# Fitting a minibinder to a GFA family protein

This site on a GFA family protein from Xanthomonadales poses a mixed chemical problem. Aromatic and aliphatic side chains lie among charged ones, so a binder must cover greasy surface while leaving polar groups a partner or access to water.

Target sequence: MSSHAACLCGGVTLEAELARRYFTACHCTMCRRWGGLWMAVECVEVRFGGADGITVYASSEQAERGFCARCGTHLFYRSRWNDRYYVPVGLFDEAEGFVLKREIFFDTKPDYFSLANPTETYTEADLKRKHGLA

Starting binder, 65 residues: NKKQKKKIIKLMEKILDDDGDLAGFPMFDLVPDYALQKGLASKKTLKEIRKIIRERSKEKRKKKN

In silico complex, binder last:
Amino acid sequence: MSSHAACLCGGVTLEAELARRYFTACHCTMCRRWGGLWMAVECVEVRFGGADGITVYASSEQAERGFCARCGTHLFYRSRWNDRYYVPVGLFDEAEGFVLKREIFFDTKPDYFSLANPTETYTEADLKRKHGLA
Amino acid sequence: NKKQKKKIIKLMEKILDDDGDLAGFPMFDLVPDYALQKGLASKKTLKEIRKIIRERSKEKRKKKN
């Protein structure tokens, strides 16, 4: 039922209930600066082990980012709107069933690489249009 | 303003519900930034809206049986 993940040093563990097994790569400039390539899956619930070892940074008025204070492993993005966590897919022990489906903020993706997966791509303008923001 | 507040709530809820697998990291900034830029809501009003949506999200979790 839940999926297990841990930071590099093992001091922080996560037991996560995933919303789904397909996930998104985000190419916005904040995600690029924080992790190089941010690929994360939406979690409905997360139970932390070793939570005292997590450092939390409020990266915007709307959201927080957490990392292990000891090893620096980036653990999550957390929305202040619904308290959902987005956890790097690479932290999970099991990779089976994970599918990279979408790339968002494609307009700020750097030119130095491309992902081979057949993804649905969305620029910021695409996302605004999709949500009725002109 | 009461009308605009309701519209912003609907937009945010649509993002949270319809685009969960697309919910990207600055997605949660798109609607608030738009509302501020267009003068549709103040920062104070946006914080009130966020509180409402968080409470609704908690209710959904409690009803999951």

All structures and binding outcomes here are computed predictions, not measurements. Each candidate makes replacements in the parent, the best binder so far.

## Methionine in place of Phe25, leucine in place of Arg61

Binder loop residue Phe25 touches target Cys31 and Tyr77, while Arg61 in helix 3 pairs with target Glu45. The binder bearing both replacements is predicted to stick about as well as the parent, which stays. Met25 meets target Cys26, Cys31 and Trp38, perhaps offsetting the lost salt bridge.

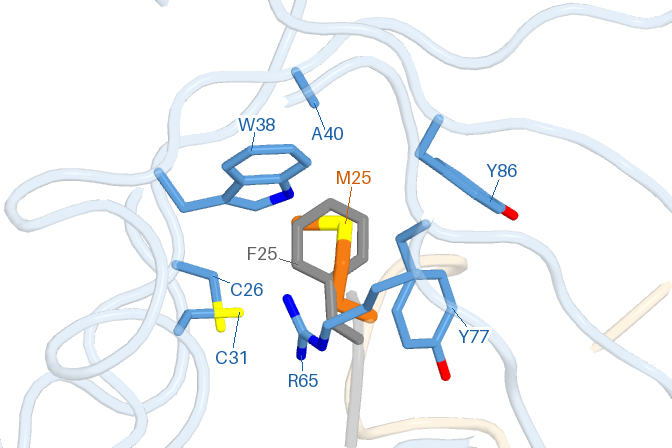
Methionine (orange) in place of Phe25 (gray), with target Cys31, Trp38 and Tyr77 (blue). These views use one predicted model apiece and draw its polar contacts as dashes; a bond that most other predictions lack is treated as absent in the text.

## Isoleucine in place of Leu16, histidine in place of Phe25

Leu16 in binder helix 1 rests on target Trp81 and Asn82, and Phe25 on target Cys31 and Tyr77. With these replacements, the predicted hold tightens, and both carry forward. His25 contacts target Cys28 and Tyr77, and binder Asp19 gains a salt bridge to target Arg102. These may outweigh Ile16's sparse contact.

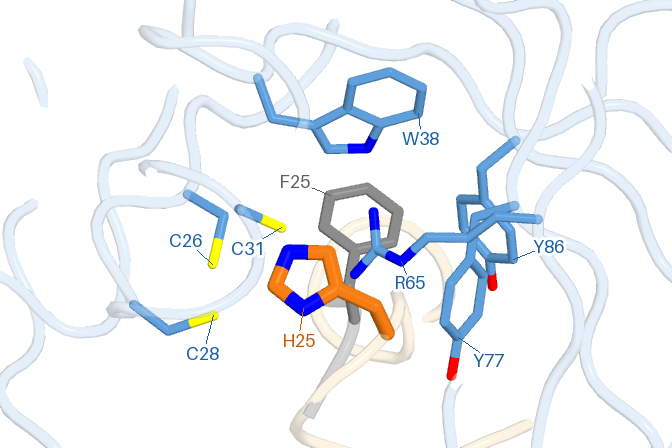
Histidine in place of Phe25, with target Cys28 and Tyr77.

## Leucine in place of Phe28, lysine in place of Arg50

Phe28 in binder helix 2 nestles among target Tyr77, Ser79, Trp81 and Tyr86. Arg50 in helix 3 hydrogen-bonds to target Glu61 and Gln62. This candidate is predicted to bind less tightly than the parent. Both new residues keep only target Trp81, suggesting insufficient reach.

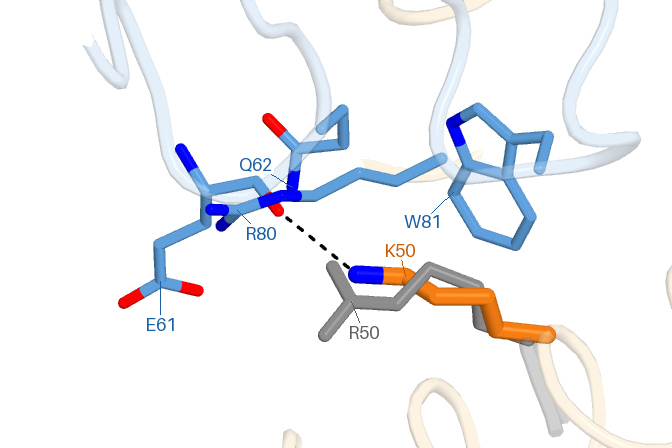
Lysine in place of Arg50, with target Glu61, Gln62 and Trp81.

## Glutamate in place of Ala23, serine in place of Pro32

Binder loop residue Ala23 grazes target Tyr86, and Pro32 in helix 2 lies against target Gln62 and Trp81. Taken together, the modelled replacements appear to disfavor binding strongly. Ser32 hydrogen-bonds to target Gln62, but Glu23 finds no steady partner. Binder Phe28 loses target Tyr77 and Tyr86, a likely cost.

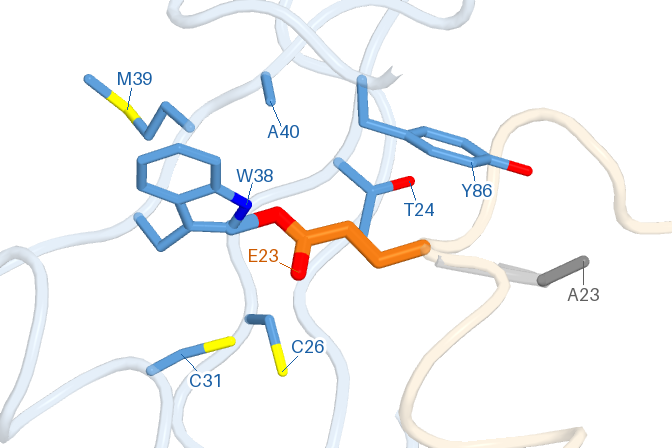
Glutamate in place of Ala23, with target Trp38 and Tyr86 and the old binder overlaid on the new pose.

## Glutamine in place of Leu22, valine in place of Pro26

Binder loop residue Leu22 touches target Arg102 and Ile104. Pro26, starting helix 2, touches target Cys26, Cys28 and Phe105. The resulting binder is expected to stick worse than the parent. Gln22 switches to target Phe23, Thr24 and Ala40, and neighboring backbone hydrogen bonds disappear, suggesting a displaced loop.

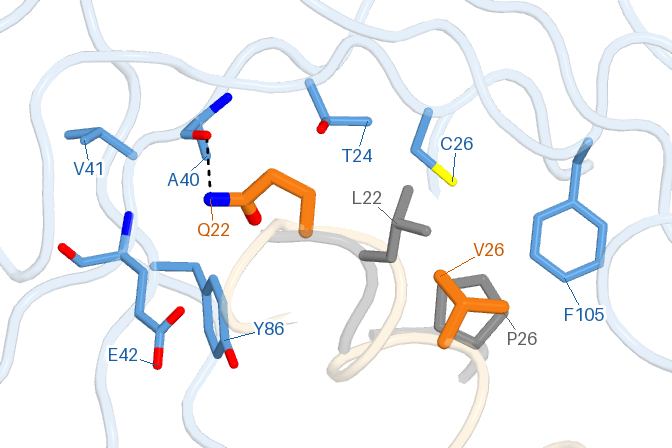
Glutamine and valine in place of Leu22 and Pro26, with target Thr24, Ala40 and Phe105.

## Glutamate in place of Pro26, leucine in place of Phe28

Binder Pro26 sits by the target's cysteines, and Phe28 in its aromatic cluster. With these replacements, the computed hold loosens. Glu26 pairs with target Arg65, but Leu28 again keeps only target Trp81, so lost aromatic packing may outweigh the salt bridge.

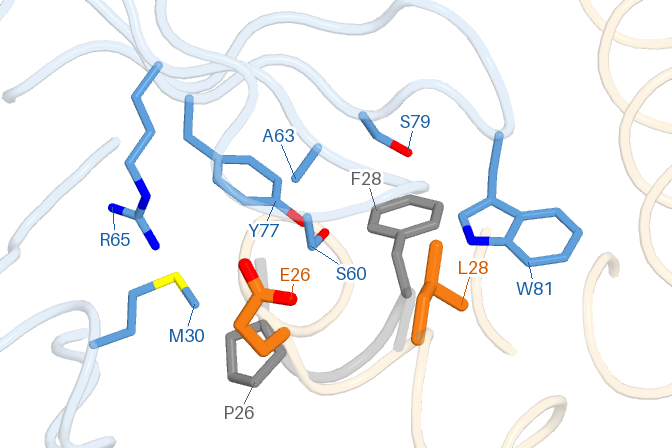
Glutamate and leucine in place of Pro26 and Phe28, with target Arg65 and Trp81.

## Isoleucine in place of Leu22, alanine in place of Leu30

Binder Leu22 contacts target Arg102 and Ile104, while Leu30 in helix 2 covers target Leu127, Lys128 and Leu133. This candidate is predicted to bind far less tightly than the parent. No reliable arrangement emerges, so lost hydrophobic bulk is only a possible cause.

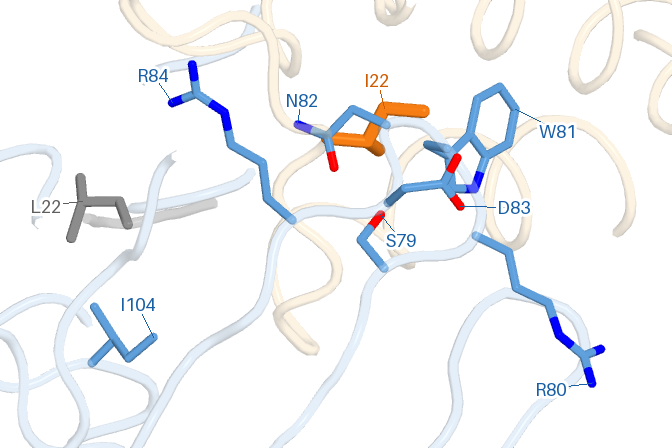
Isoleucine in place of Leu22, overlaid on the parent's pose, with target Trp81 and Ile104.

## Glutamate in place of Asp19, histidine in place of Tyr34

Binder loop residue Asp19 bridges target Arg102 and Lys130, and Tyr34 in helix 2 leans on target Leu133. As a pair, the replacements appear to disfavor predicted binding. His34 keeps its contact. Glu19 bonds to target Lys130 and His131 but loses Arg102, suggesting that length matters alongside charge.

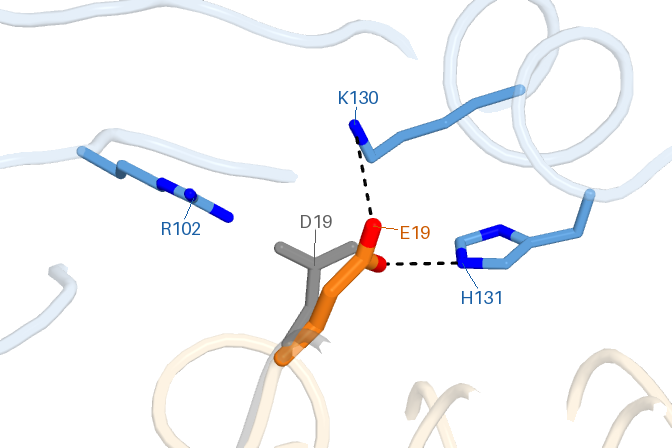
Glutamate in place of Asp19, with target Arg102, Lys130 and His131.

## Glutamate in place of Ile53, threonine in place of Ser57

In binder helix 3, Ile53 touches target Trp81, and Ser57 hydrogen-bonds to the backbone of target Asn82. The binder bearing both replacements is predicted to stick worse than the parent. Both partners remain, but that hydrogen bond goes, and a carboxylate probably suits the tryptophan ring poorly.

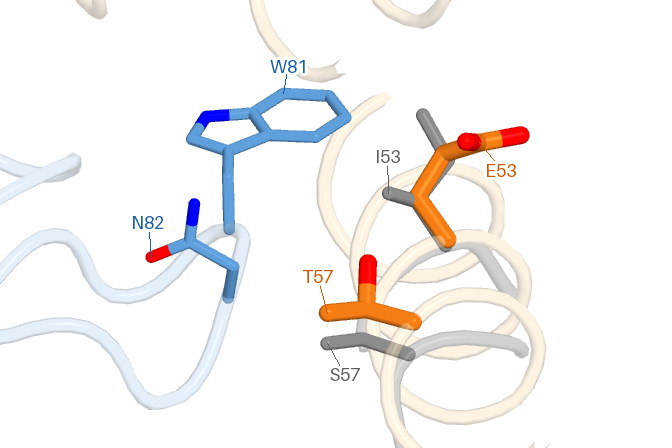
Glutamate and threonine in place of Ile53 and Ser57, with target Trp81 and Asn82.

## Leucine in place of Tyr34, phenylalanine in place of Arg50

Binder Tyr34 meets target Leu133, while Arg50 bonds to target Glu61 and Gln62. With these replacements, the modelled hold loosens sharply. No dependable structure explains why, although phenylalanine cannot supply arginine's hydrogen bonds.

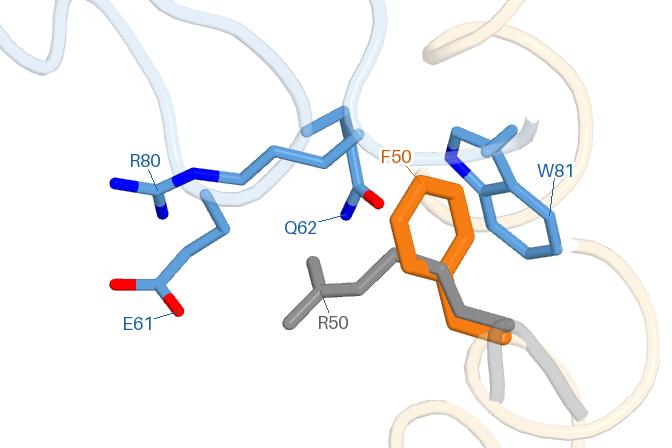
Phenylalanine in place of Arg50, overlaid on the parent's pose, with target Glu61 and Gln62.

## Methionine in place of His25, arginine in place of Val31

Binder His25 touches target Cys28 and Tyr77, and Val31 in helix 2 touches target Leu133. This candidate is expected to bind far less tightly than the parent, and its placement is uncertain. Methionine seemed tolerable earlier, so suspicion falls on putting arginine's charge at a hydrophobic contact.

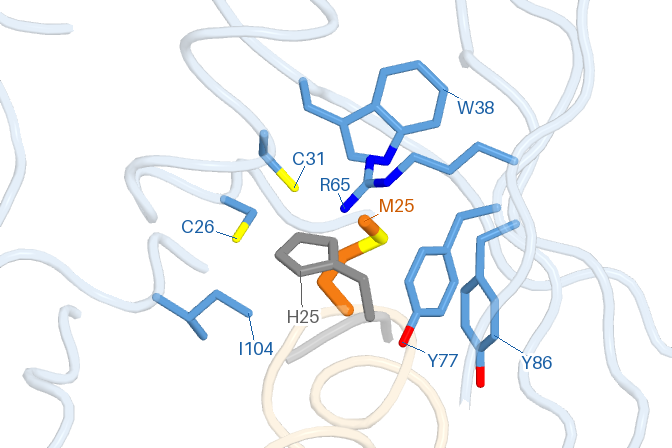
Methionine in place of His25, with target Trp38 and Tyr77.

## Lysine in place of Asp19, valine in place of Ile49

Binder Asp19 pairs with target Arg102 and Lys130, while Ile49 in helix 3 adjoins target Trp81. Together, the modelled replacements appear to disfavor binding. Val49 retains its contact, but Lys19 loses the salt bridges, making charge reversal the likelier cause.

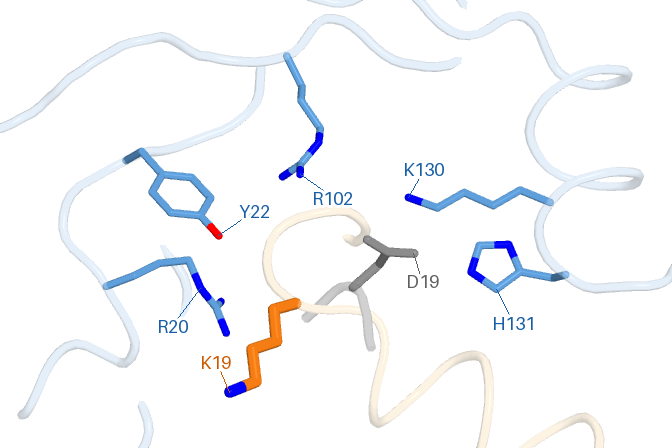
Lysine in place of Asp19, with target Arg102 and Lys130.

## Leucine in place of Ile16, tyrosine in place of Arg50

Binder Ile16 brushes target Asn82, and Arg50 bonds to target Gln62 and the Glu61 backbone. The resulting binder is predicted to stick worse than the parent. Leu16 regains target Trp81, and Tyr50 keeps target Gln62 but loses Glu61. Either that loss or the return to leucine could be responsible.

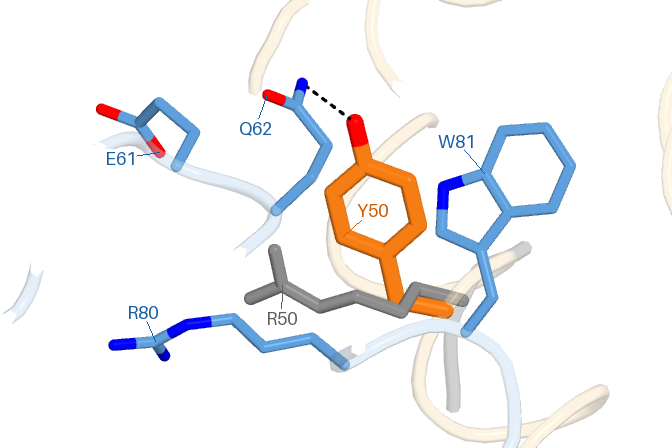
Tyrosine in place of Arg50, with target Glu61, Gln62 and Trp81.

## Glycine in place of Pro26, valine in place of Ile53

Binder Pro26 contacts target Cys26, Cys28 and Phe105, while Ile53 contacts target Trp81. With these replacements, the predicted hold tightens, and both carry forward. Val53 keeps its partner, and Gly26 only skims target Phe105. The contacts do not explain the gain, though glycine might let the backbone relax.

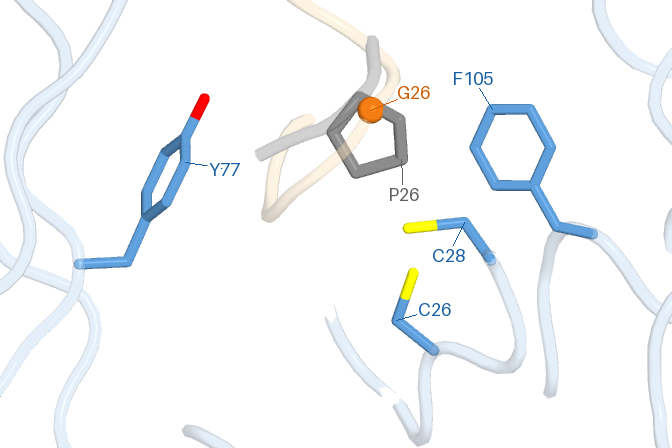
Glycine in place of Pro26, with target Cys26, Cys28 and Phe105.

## Phenylalanine in place of Leu11, glutamate in place of Asp21

Leu11 in binder helix 1 touches target His131. Loop residue Asp21 pairs with target Arg102, and its backbone bonds to target Thr24 and Glu42. This candidate is predicted to bind far less tightly than the parent. Phe11 shifts to target Gly132 and Leu133. Glu21 adds a salt bridge to target Arg20 but loses Tyr22 and Glu42. Either larger side chain may disturb the fit.

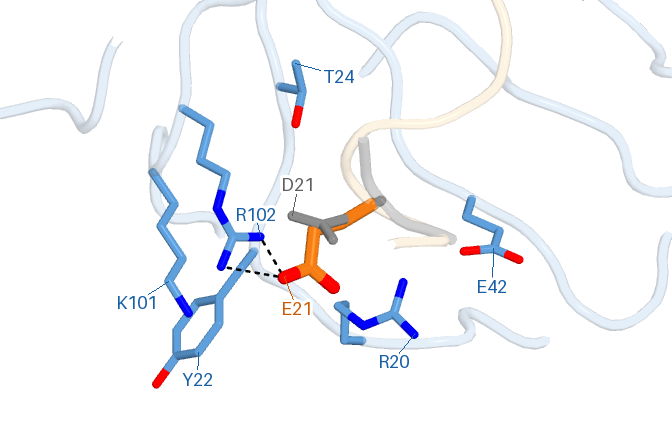
Glutamate in place of Asp21, with target Arg20, Glu42 and Arg102.

## Isoleucine in place of Leu11, leucine in place of Met27

Binder Leu11 rests on target His131, and Met27 in helix 2 on target Phe105 and Leu127. Taken together, the replacements appear to favor predicted binding, and both are kept. Leu27 takes over target His131 as Ile11 recedes. Binder Leu30, Val31 and Tyr34 gain target Phe105, Leu133 and Lys128 respectively, suggesting a better-seated helix.

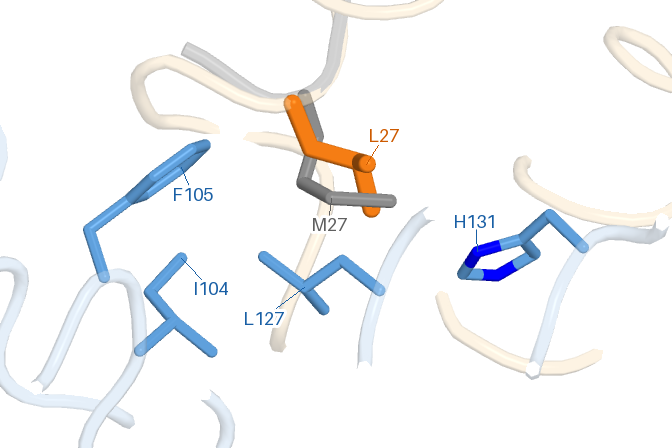
Leucine in place of Met27, with target Phe105, Leu127 and His131.

## Alanine in place of Met12, phenylalanine in place of Tyr34

Met12 in binder helix 1 touches target Trp81. Tyr34 contacts target Lys128 and Leu133, hydrogen-bonding to the latter's backbone. The binder bearing both replacements is expected to stick worse than the parent. Ala12 still reaches its partner, while Phe34 keeps only the packing against target Leu133. The missing hydroxyl or alanine's smaller surface could explain the decline.

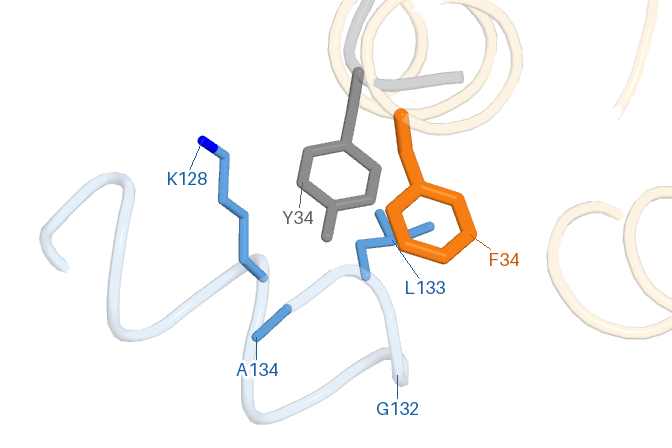
Phenylalanine in place of Tyr34, with target Lys128 and Leu133.

## What this target wants

The best design carries Ile11, Ile16, His25, Gly26, Leu27 and Val53, and is predicted to bind far better than the starting binder.

Final sequence: NKKQKKKIIKIMEKIIDDDGDLAGHGLFDLVPDYALQKGLASKKTLKEIRKIVRERSKEKRKKKN

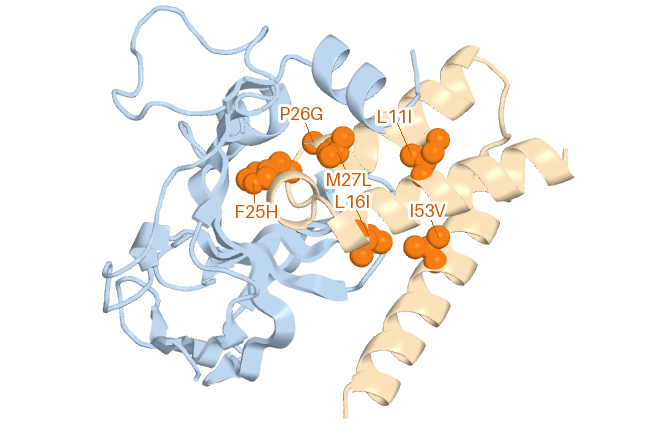
The final complex, with the target pale blue, the binder pale orange and changed side chains as orange spheres.

Because replacements came in pairs, individual preferences remain inferences. Around target Trp81, the predictions favor nonpolar binder residues at 12, 16, 32, 49 and 53, with aromatic Phe28 reaching the nearby tyrosines and Arg50 supplying hydrogen bonds.

In the binder loop, they favor short acids at 19 and 21 facing target Arg102, leucine at 22, and histidine at 25 followed by glycine. Against the target's C-terminal region, they favor aliphatic binder residues at 27, 30 and 31, plus tyrosine at 34.

The predictions argue against lengthening the loop acids, reversing the charge at 19, shrinking Phe28, replacing Arg50 or Tyr34, and putting charge at hydrophobic binder positions such as 31 and 53.